# Fitting an antibody Fv to the Toprim domain of DnaG

A surface that mixes hydrophobic side chains, backbone polar groups and charges of both signs poses an awkward problem: a binder has to cover the greasy parts without stranding polar atoms away from water. The site here, on the Toprim domain of the DNA primase DnaG from Caldivirga maquilingensis, spread that mixture over strands, helices and loops. Binding was never measured, and every structure and outcome below came from a computational prediction.

Target sequence: DTVIIVEGRADVVNLIKHGYRNVIAIEGASGGIPKTVIELSRRKTTIAFTDGDRGGEMILRELLKVADIDYIARAPP

Starting Fv: VH: QVQLQESGPGLVKPSQTLSLTCSFSGFFLGMEVPRLGWIRQPSGKGLEWLAHIDREDDKYYNPSLKSRLTISKDTSKNQVSLKITSVTAADTAVYFCARIGKTRRRVKSWGQGTLVTVSS VL: DIQMTQSTSSLSASVGDRVTITCRASQSIGNYVNWYQQKPGKAVKLLIYWANNLRSGVPSRFSGSGSGTDYTLTISSLQQEDFATYFCQQDYSDSVTFGQGTKLEIK

Co-folded model of the target and the binder:
């Protein structure tokens, strides 16, 4: 019942290679965080896994504004 | 498994300060929890929300207890602490660390709890 | 503060029974009611959020309903693992409050 939210599809592929199964991408931030992701965050335990750089921080801040993110993990820059 | 772990003194004498720490570890190195808080349950009584702290270091306290409460975090240790000053027997309770929801202040998950007894 | 009242402190039931636990708020709270399950020695568990939304991993025999000031948690066919204490909680206001709890016991 845990889902990992990542920035893009390359991140999904990388996590699946390492054995994680419930991974979804938000495919950029230009349209805002999808309502389906927001609703999912209320229903499930969610981990925001973003890059450790400024772009990852900006996406993380947007997620934290609207979604019930339970855990934050940052990849090294 | 990801879990919240409470640490407390077990026994505290009246008039002293009660200190609690919540720590967290998980699957990924350097994971953090954006909103952590404290809830207590006195023996045979209901649940009482105490405080929580968010990622931006904004602090929220139960107004009836605010003068005695201090919540803080140590990001280098991935820990959140609560202090309660001038304790009495009424502060005897099980203390729970909790993850607090962003959308509203529902409690998304709870630690196992740690008993603190205030006694001479 | 908004008072949350669970008028029944203890309820006896048998496996297979339909059980309803009630919660009343001191004012209308817009369906912002959450329900929790507490068992000795176990972490407290969120079951239902905002009156009628089932948290993932919670059995479908649990459901919530209500509006205005009156809310209920229903267990449609009670199982052995459902004997526990149940709390309601409002998150309508920033001043979070809980009901006193209803202990569900074996008959």
């Amino acid at each position: 019942d845990t889902v990992i939210i990542v920035e893009g599809r390359a991140d999904v592929v990388n996590l699946i290679k390492h054995g994680y199964r419930n991974v979804i991408a938000i495919e950029g931030a230009s349209g805002g965080i999808p309502k389906t992701v927001i609703e999912l965050s209320r229903r499930k335990t969610t981990i925001a896994f973003t890059d450790g750089d400024r772009g990852g921080e900006m996406i993380l801040r947007e997620l934290l504004k609207v979604a019930d993110i339970d855990y934050i993990a940052r990849a090294p820059p | 498994q990801v879990q919240l772990q409470e640490s407390g003194p077990g026994l505290v004498k009246p008039s002293q300060t009660l200190s609690l720490t919540c720590s967290f570890s998980g699957f990924f190195l350097g994971m953090e929890v954006p909103r952590l808080g404290w809830i207590r349950q006195p023996s045979g009584k209901g649940l009482e929300w105490l405080a929580h702290i968010d990622r931006e270091d904004d602090k929220y306290y139960n107004p009836s207890l605010k003068s005695r409460l201090t919540i803080s975090k140590d990001t280098s240790k991935n820990q959140v602490s609560l202090k309660i000053t001038s304790v009495t027997a009424a502060d005897t309770a099980v203390y729970f660390c909790a993850r607090i929801g962003k959308t509203r202040r529902r409690v998304k998950s709870w630690g196992q709890g740690t008993l603190v007894t205030v006694s001479s | 503060d908004i008072q949350m009242t669970q008028s029944t402190s203890s309820l006896s039931a048998s496996v297979g029974d339909r059980v309803t636990i009630t919660c009343r708020a001191s004012q209308s709270i817009g369906n912002y009611v959450n329900w929790y399950q507490q068992k000795p020695g176990k972490a407290v568990k969120l079951l239902i959020y905002w009156a009628n939304n089932l948290r993932s991993g919670v059995p479908s025999r649990f459901s919530g309903s209500g509006s205005g000031t009156d809310y209920t948690l229903t267990i449609s066919s009670l199982q052995q693992e459902d004997f526990a204490t149940y709390f309601c909680q409002q998150d309508y206001s920033d001043s979070v409050t809980f009901g006193q709890g209803t202990k569900l016991e074996i008959k």

Residues are numbered sequentially along each chain, not by an antibody convention. Each design was built on, and compared with, the best so far, called the incumbent.

## 1. Heavy-chain P34V/R55Y

Heavy-chain Pro34, in CDR-H1, rested on target Leu64, Asp70 and Ile72. Heavy-chain Arg55, in CDR-H2, touched target Leu64 and Ile72 and formed a salt bridge with Glu57, close to Arg74. P34V/R55Y ranked far lower than the start, and the complex could not be modelled reliably. Losing the charge or adding a rigid ring may have contributed, but neither change was tested alone.

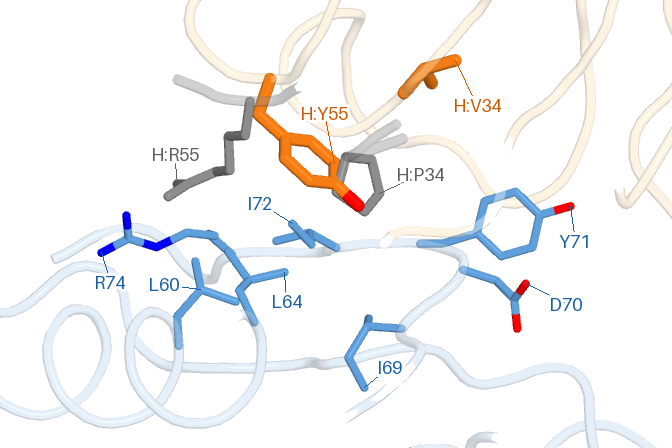
Heavy-chain P34V/R55Y near target Leu64, Asp70, Ile72 and Arg74, with old side chains gray, new ones orange and target residues blue. Each close-up shows one of several predicted models, with close polar atoms joined by dashes; a bond that most other predictions lack is treated as absent in the text.

## 2. Heavy-chain F28I

In CDR-H1, heavy-chain Phe28 covered a hydrophobic patch formed by target Ile4, Tyr20, Ile47, Phe49 and Ala73. F28I ranked about the same and was not kept. Isoleucine reached only Ala73, and light-chain Ser56 lost its hydrogen bond to target Lys44. The contacts did not explain why this cost so little.

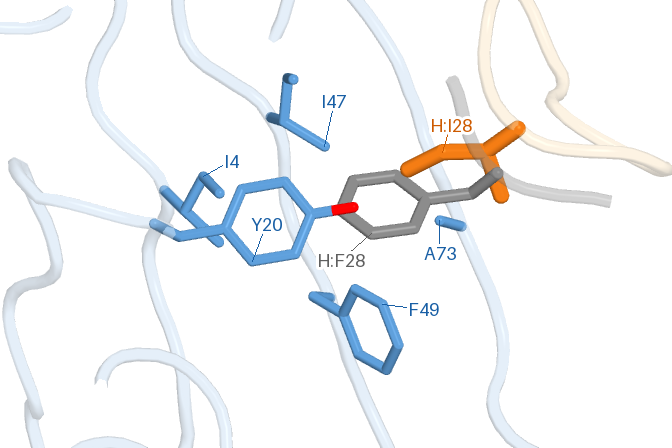
Heavy-chain F28I beside target Ile4, Tyr20, Ile47, Phe49 and Ala73.

## 3. Heavy-chain F28S

F28S replaced the same ring, on the same patch, with serine. This was a poorer predicted binder, with no dependable binding geometry. Since isoleucine had been tolerated, the position probably needed nonpolar bulk more than aromaticity.

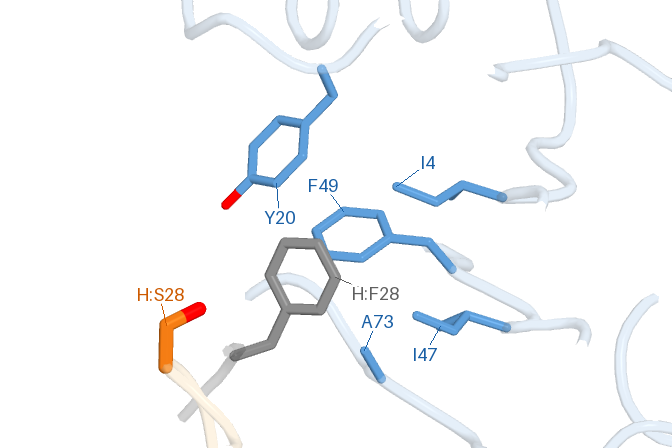
Heavy-chain F28S laid onto the incumbent's pose, near target Ile4, Tyr20, Ile47 and Phe49.

## 4. Heavy-chain P34A/K102I

Heavy-chain Pro34 lay against target Leu64, Asp70 and Ile72, while heavy-chain Lys102, in CDR-H3, touched target Lys65 and Asp68. P34A/K102I ranked higher and became the incumbent.

Ala34 made a backbone-to-backbone hydrogen bond with target Asp70, plausibly because alanine has the amide hydrogen that proline lacks. Ile102 kept the backbone hydrogen bond to target Asp68 and found a nonpolar partner in Leu64. Elsewhere, heavy-chain Arg99 gained a hydrogen bond to target Thr45, while heavy-chain Glu32 and Arg55 lost packing against target Ile72 and Leu64, respectively. Either change, or both, could have supplied the gain.

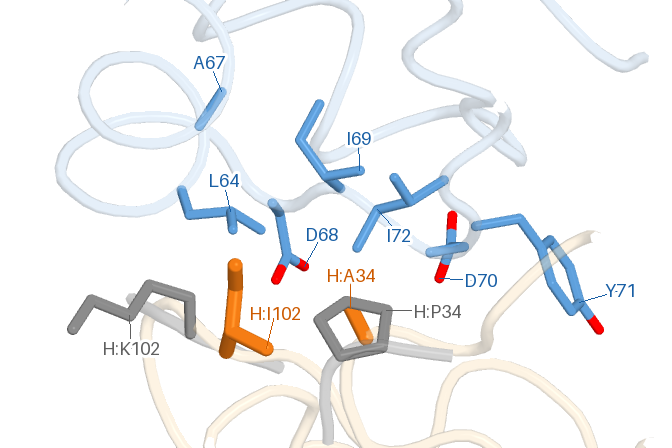
Heavy-chain P34A/K102I with target Leu64, Asp68, Asp70 and Ile72.

## 5. Heavy-chain G101K

Heavy-chain Gly101, in CDR-H3, only grazed target Asp68. G101K was predicted to impair binding severely, leaving the Fv's placement uncertain. Despite the nearby acid, the loop may have lacked room for a side chain or needed glycine's backbone freedom.

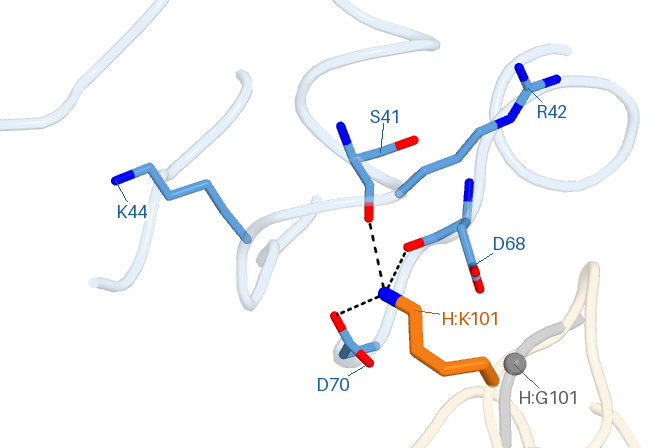
Heavy-chain G101K near target Ser41, Arg42, Asp68 and Asp70.

## 6. Heavy-chain A34I/T103K

Heavy-chain Ala34 and Thr103, the latter in CDR-H3, made backbone hydrogen bonds to target Asp70 and Asp68, respectively. A34I/T103K ranked roughly level with the incumbent, which stayed. Both bonds survived. Ile34 added contacts with target Ile69 and Ile72, and Lys103 hydrogen-bonded to the backbone of target Leu64 and Lys65. However, heavy-chain Arg55 lost its salt bridge to target Glu57, so gains and losses may have cancelled.

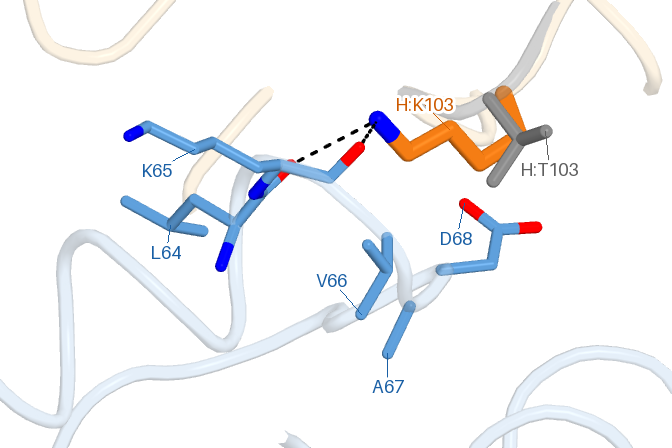
Heavy-chain T103K beside target Leu64, Lys65, Val66, Ala67 and Asp68.

## 7. Heavy-chain E32R

E32R reversed the charge of heavy-chain Glu32, a CDR-H1 residue whose backbone paired with that of target Ile72. The design ranked far worse and gave no trustworthy complex. Arginine could in principle make the same backbone bond, so the side chain was the likely trouble, perhaps through repulsion from target Arg74.

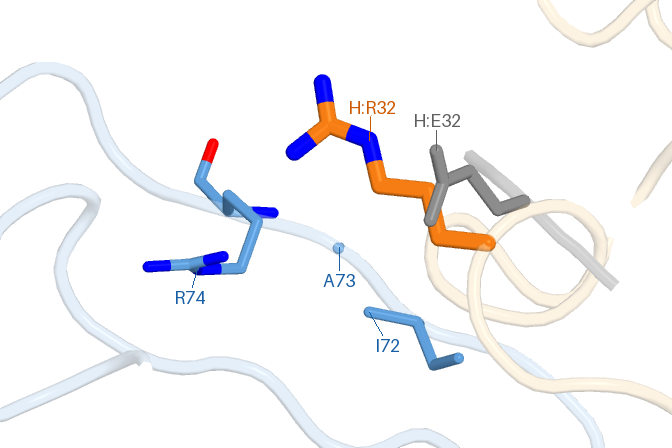
Heavy-chain E32R overlaid on the incumbent's pose, with target Ile72, Ala73 and Arg74.

## 8. Heavy-chain V33L/R106I

Heavy-chain Val33, in CDR-H1, leaned on target Tyr71. Heavy-chain Arg106, in CDR-H3, lay along target Arg42 and formed a salt bridge with Asp68. V33L/R106I was a much poorer predicted binder, too uncertainly positioned for contacts to be read. Isoleucine could not preserve the salt bridge, and leucine may have crowded the target strand, but their effects could not be separated.

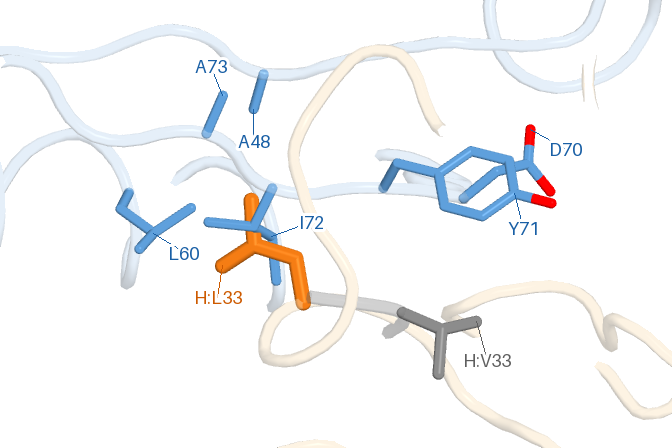
Heavy-chain V33L placed on the incumbent's pose, near target Asp70, Tyr71 and Ile72.

## 9. Heavy-chain V33Y

V33Y changed only heavy-chain Val33, at its contact with target Tyr71. It ranked far lower, and no convincing arrangement emerged. With both neighbours hydrogen-bonded to the target's backbone, this position probably had little room for anything larger, a reading that also fitted the leucine design.

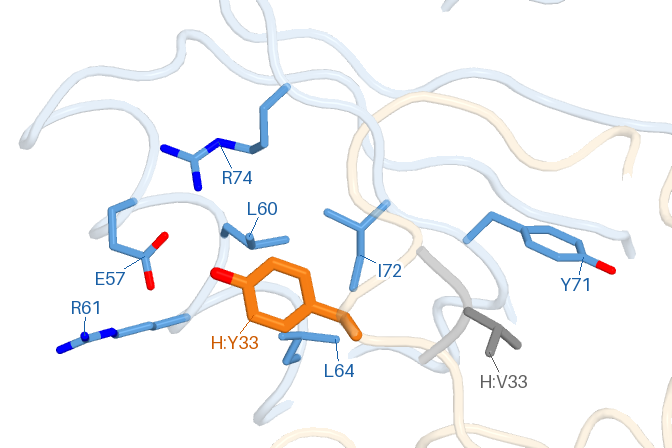
Heavy-chain V33Y laid onto the incumbent's pose, among target Leu60, Leu64, Tyr71 and Ile72.

## 10. Light-chain L54W

Light-chain Leu54, in CDR-L2, made only glancing contact with target Arg43. L54W left predicted binding essentially unchanged and was set aside. Tryptophan remained just as peripheral, which probably explained the indifference, although light-chain Arg55 gained a hydrogen bond to target Thr45.

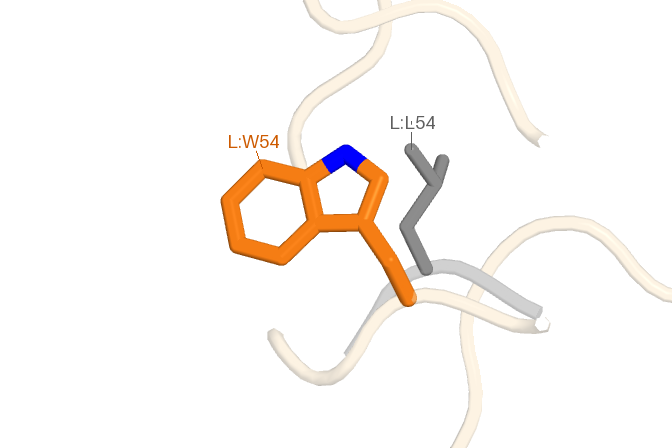
Light-chain L54W, with no target residue near enough to draw.

## 11. Heavy-chain M31I

Heavy-chain Met31, in CDR-H1, nestled against target Ile47, Tyr71 and Ala73. M31I was predicted to impair binding greatly, and the Fv could not be placed with confidence. Both residues are hydrophobic, so shape was the likelier cause: isoleucine branches near the backbone and lacks methionine's flexible reach.

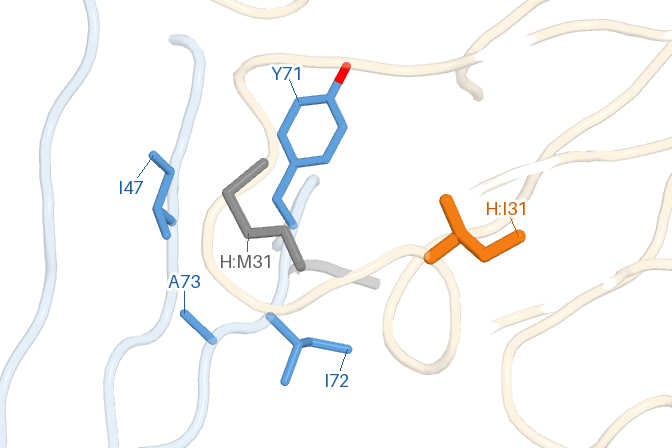
Heavy-chain M31I overlaid on the incumbent's pose, with target Ile47, Tyr71 and Ala73.

## 12. Heavy-chain F27Y

F27Y added a hydroxyl to heavy-chain Phe27, a CDR-H1 ring touching target Thr2, Tyr20 and Ile47. The ranking hardly moved, and the incumbent remained. Tyrosine kept those partners and showed a backbone hydrogen bond to Tyr20, while light-chain Arg55 lost contact with target Arg43. The shared ring presumably did the work.

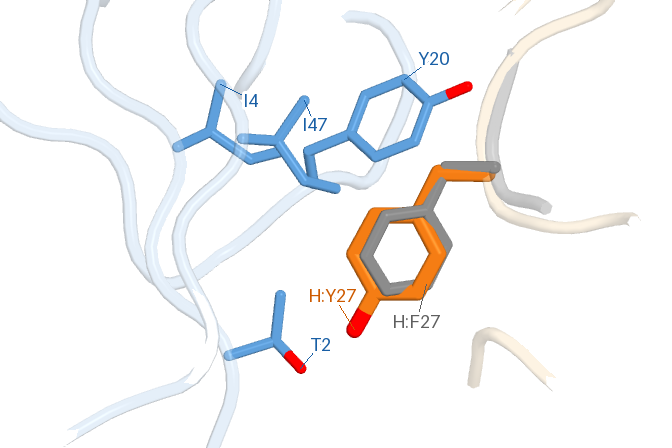
Heavy-chain F27Y against target Thr2, Ile4, Tyr20 and Ile47.

## 13. Heavy-chain G101N/light-chain S56D

This design put asparagine at heavy-chain Gly101, which skimmed target Asp68, and aspartate at light-chain Ser56, a CDR-L2 residue hydrogen-bonded to target Asp1, Lys44 and the Arg43 backbone. It ranked much worse, without a reliable model of the interface. Losing glycine was a plausible cause, given G101K, but the new acid might also have repelled target Asp1.

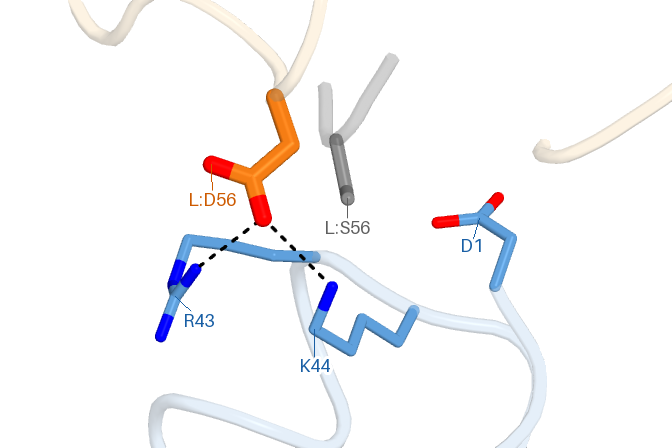
Light-chain S56D near target Asp1, Arg43 and Lys44.

## 14. Heavy-chain T103K

T103K was now made alone, replacing the heavy-chain threonine that touched target Asp68 and made a backbone hydrogen bond to it. The design was a better predicted binder and became the incumbent.

Lys103 kept that bond, stretched along target Lys65, Val66, Ala67 and Asp68, and hydrogen-bonded to the backbone of Leu64 and Lys65. Light-chain Arg55 also gained a hydrogen bond to target Thr45. The target helix ended here, and its free carbonyls probably suited a positive amine. By comparison, A34I appeared to have offset this benefit in design 6.

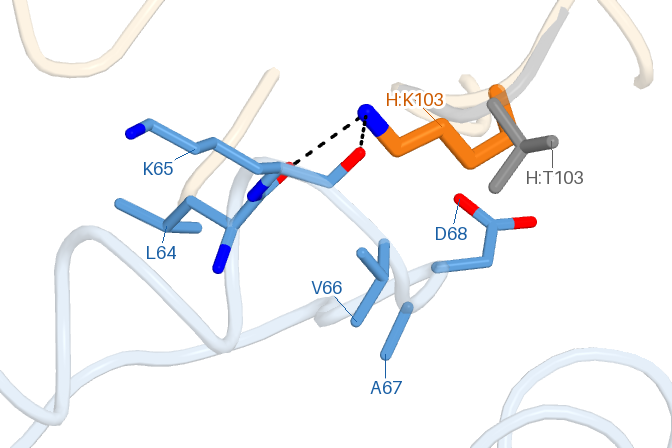
Heavy-chain T103K alongside target Leu64 through Asp68.

## 15. Heavy-chain R99N

Heavy-chain Arg99, in CDR-H3, formed a salt bridge with target Asp70, lay against Tyr71 and hydrogen-bonded to Thr45 and Tyr71. R99N was predicted to improve binding and was carried forward.

Asn99 retained only the packing and hydrogen bond with target Tyr71. Meanwhile, heavy-chain Phe27 reached target Ile4, and heavy-chain Lys108 gained a hydrogen bond to the backbone of target Lys44. The local contacts alone did not explain the gain. Because Lys108 already paired with target Asp70, the arginine may have been redundant and costly to bury.

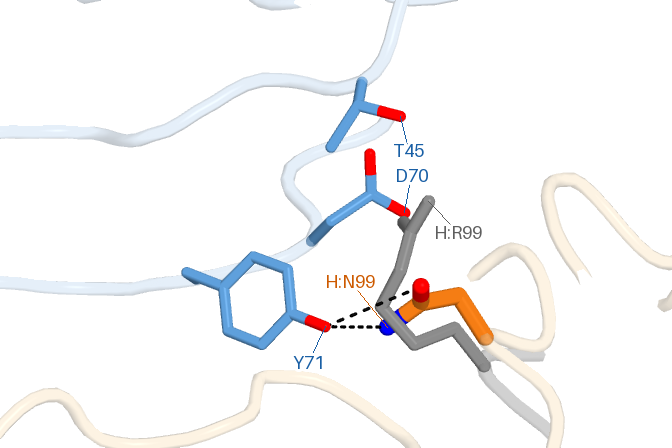
Heavy-chain R99N with target Thr45, Asp70 and Tyr71.

## What the predictions favored

Design 15 was the best overall. It carried heavy-chain P34A/R99N/K102I/T103K, ranked far higher than the start and had a confidently modelled interface.

Final Fv: VH: QVQLQESGPGLVKPSQTLSLTCSFSGFFLGMEVARLGWIRQPSGKGLEWLAHIDREDDKYYNPSLKSRLTISKDTSKNQVSLKITSVTAADTAVYFCANIGIKRRRVKSWGQGTLVTVSS VL: DIQMTQSTSSLSASVGDRVTITCRASQSIGNYVNWYQQKPGKAVKLLIYWANNLRSGVPSRFSGSGSGTDYTLTISSLQQEDFATYFCQQDYSDSVTFGQGTKLEIK

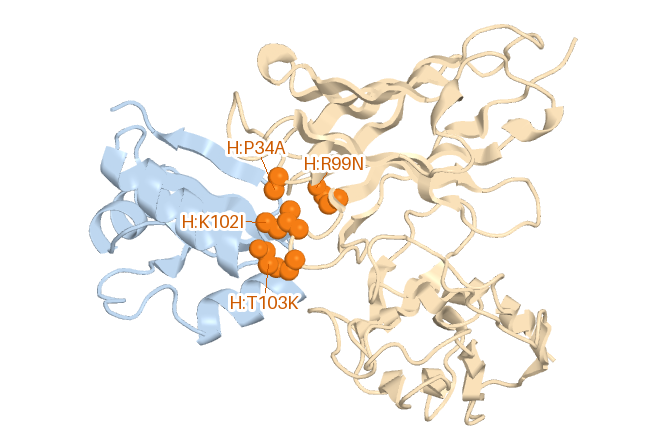
The whole final complex, with the target pale blue, the binder pale orange and side chains that differ from the start as orange spheres.

The predictions favored a hydrophobic CDR-H1 against the target's strands. In the heavy chain, that meant an aromatic ring at 27, nonpolar bulk at 28, methionine at 31 and compact valine at 33. The backbones of heavy-chain Glu32 and Ala34 paired with target Ile72 and Asp70.

In heavy-chain CDR-H3, the favored pattern was neutral Asn99 beside target Tyr71, glycine at 101 and Lys103 at the end of the target helix. Heavy-chain Ile102 covered target Leu64, though its contribution was never separated from that of P34A. Heavy-chain Arg55, Arg106 and Lys108 supplied positive partners for the target's acidic Glu57, Asp68 and Asp70, while light-chain Tyr49, Trp50, Arg55 and Ser56 held the region around target Arg42 and Arg43.

The predictions argued against serine at heavy-chain 28, isoleucine at 31, arginine at 32, tyrosine at 33 and lysine at 101. Across this site, they seemed to reward fit and backbone hydrogen bonding more consistently than added bulk or charge.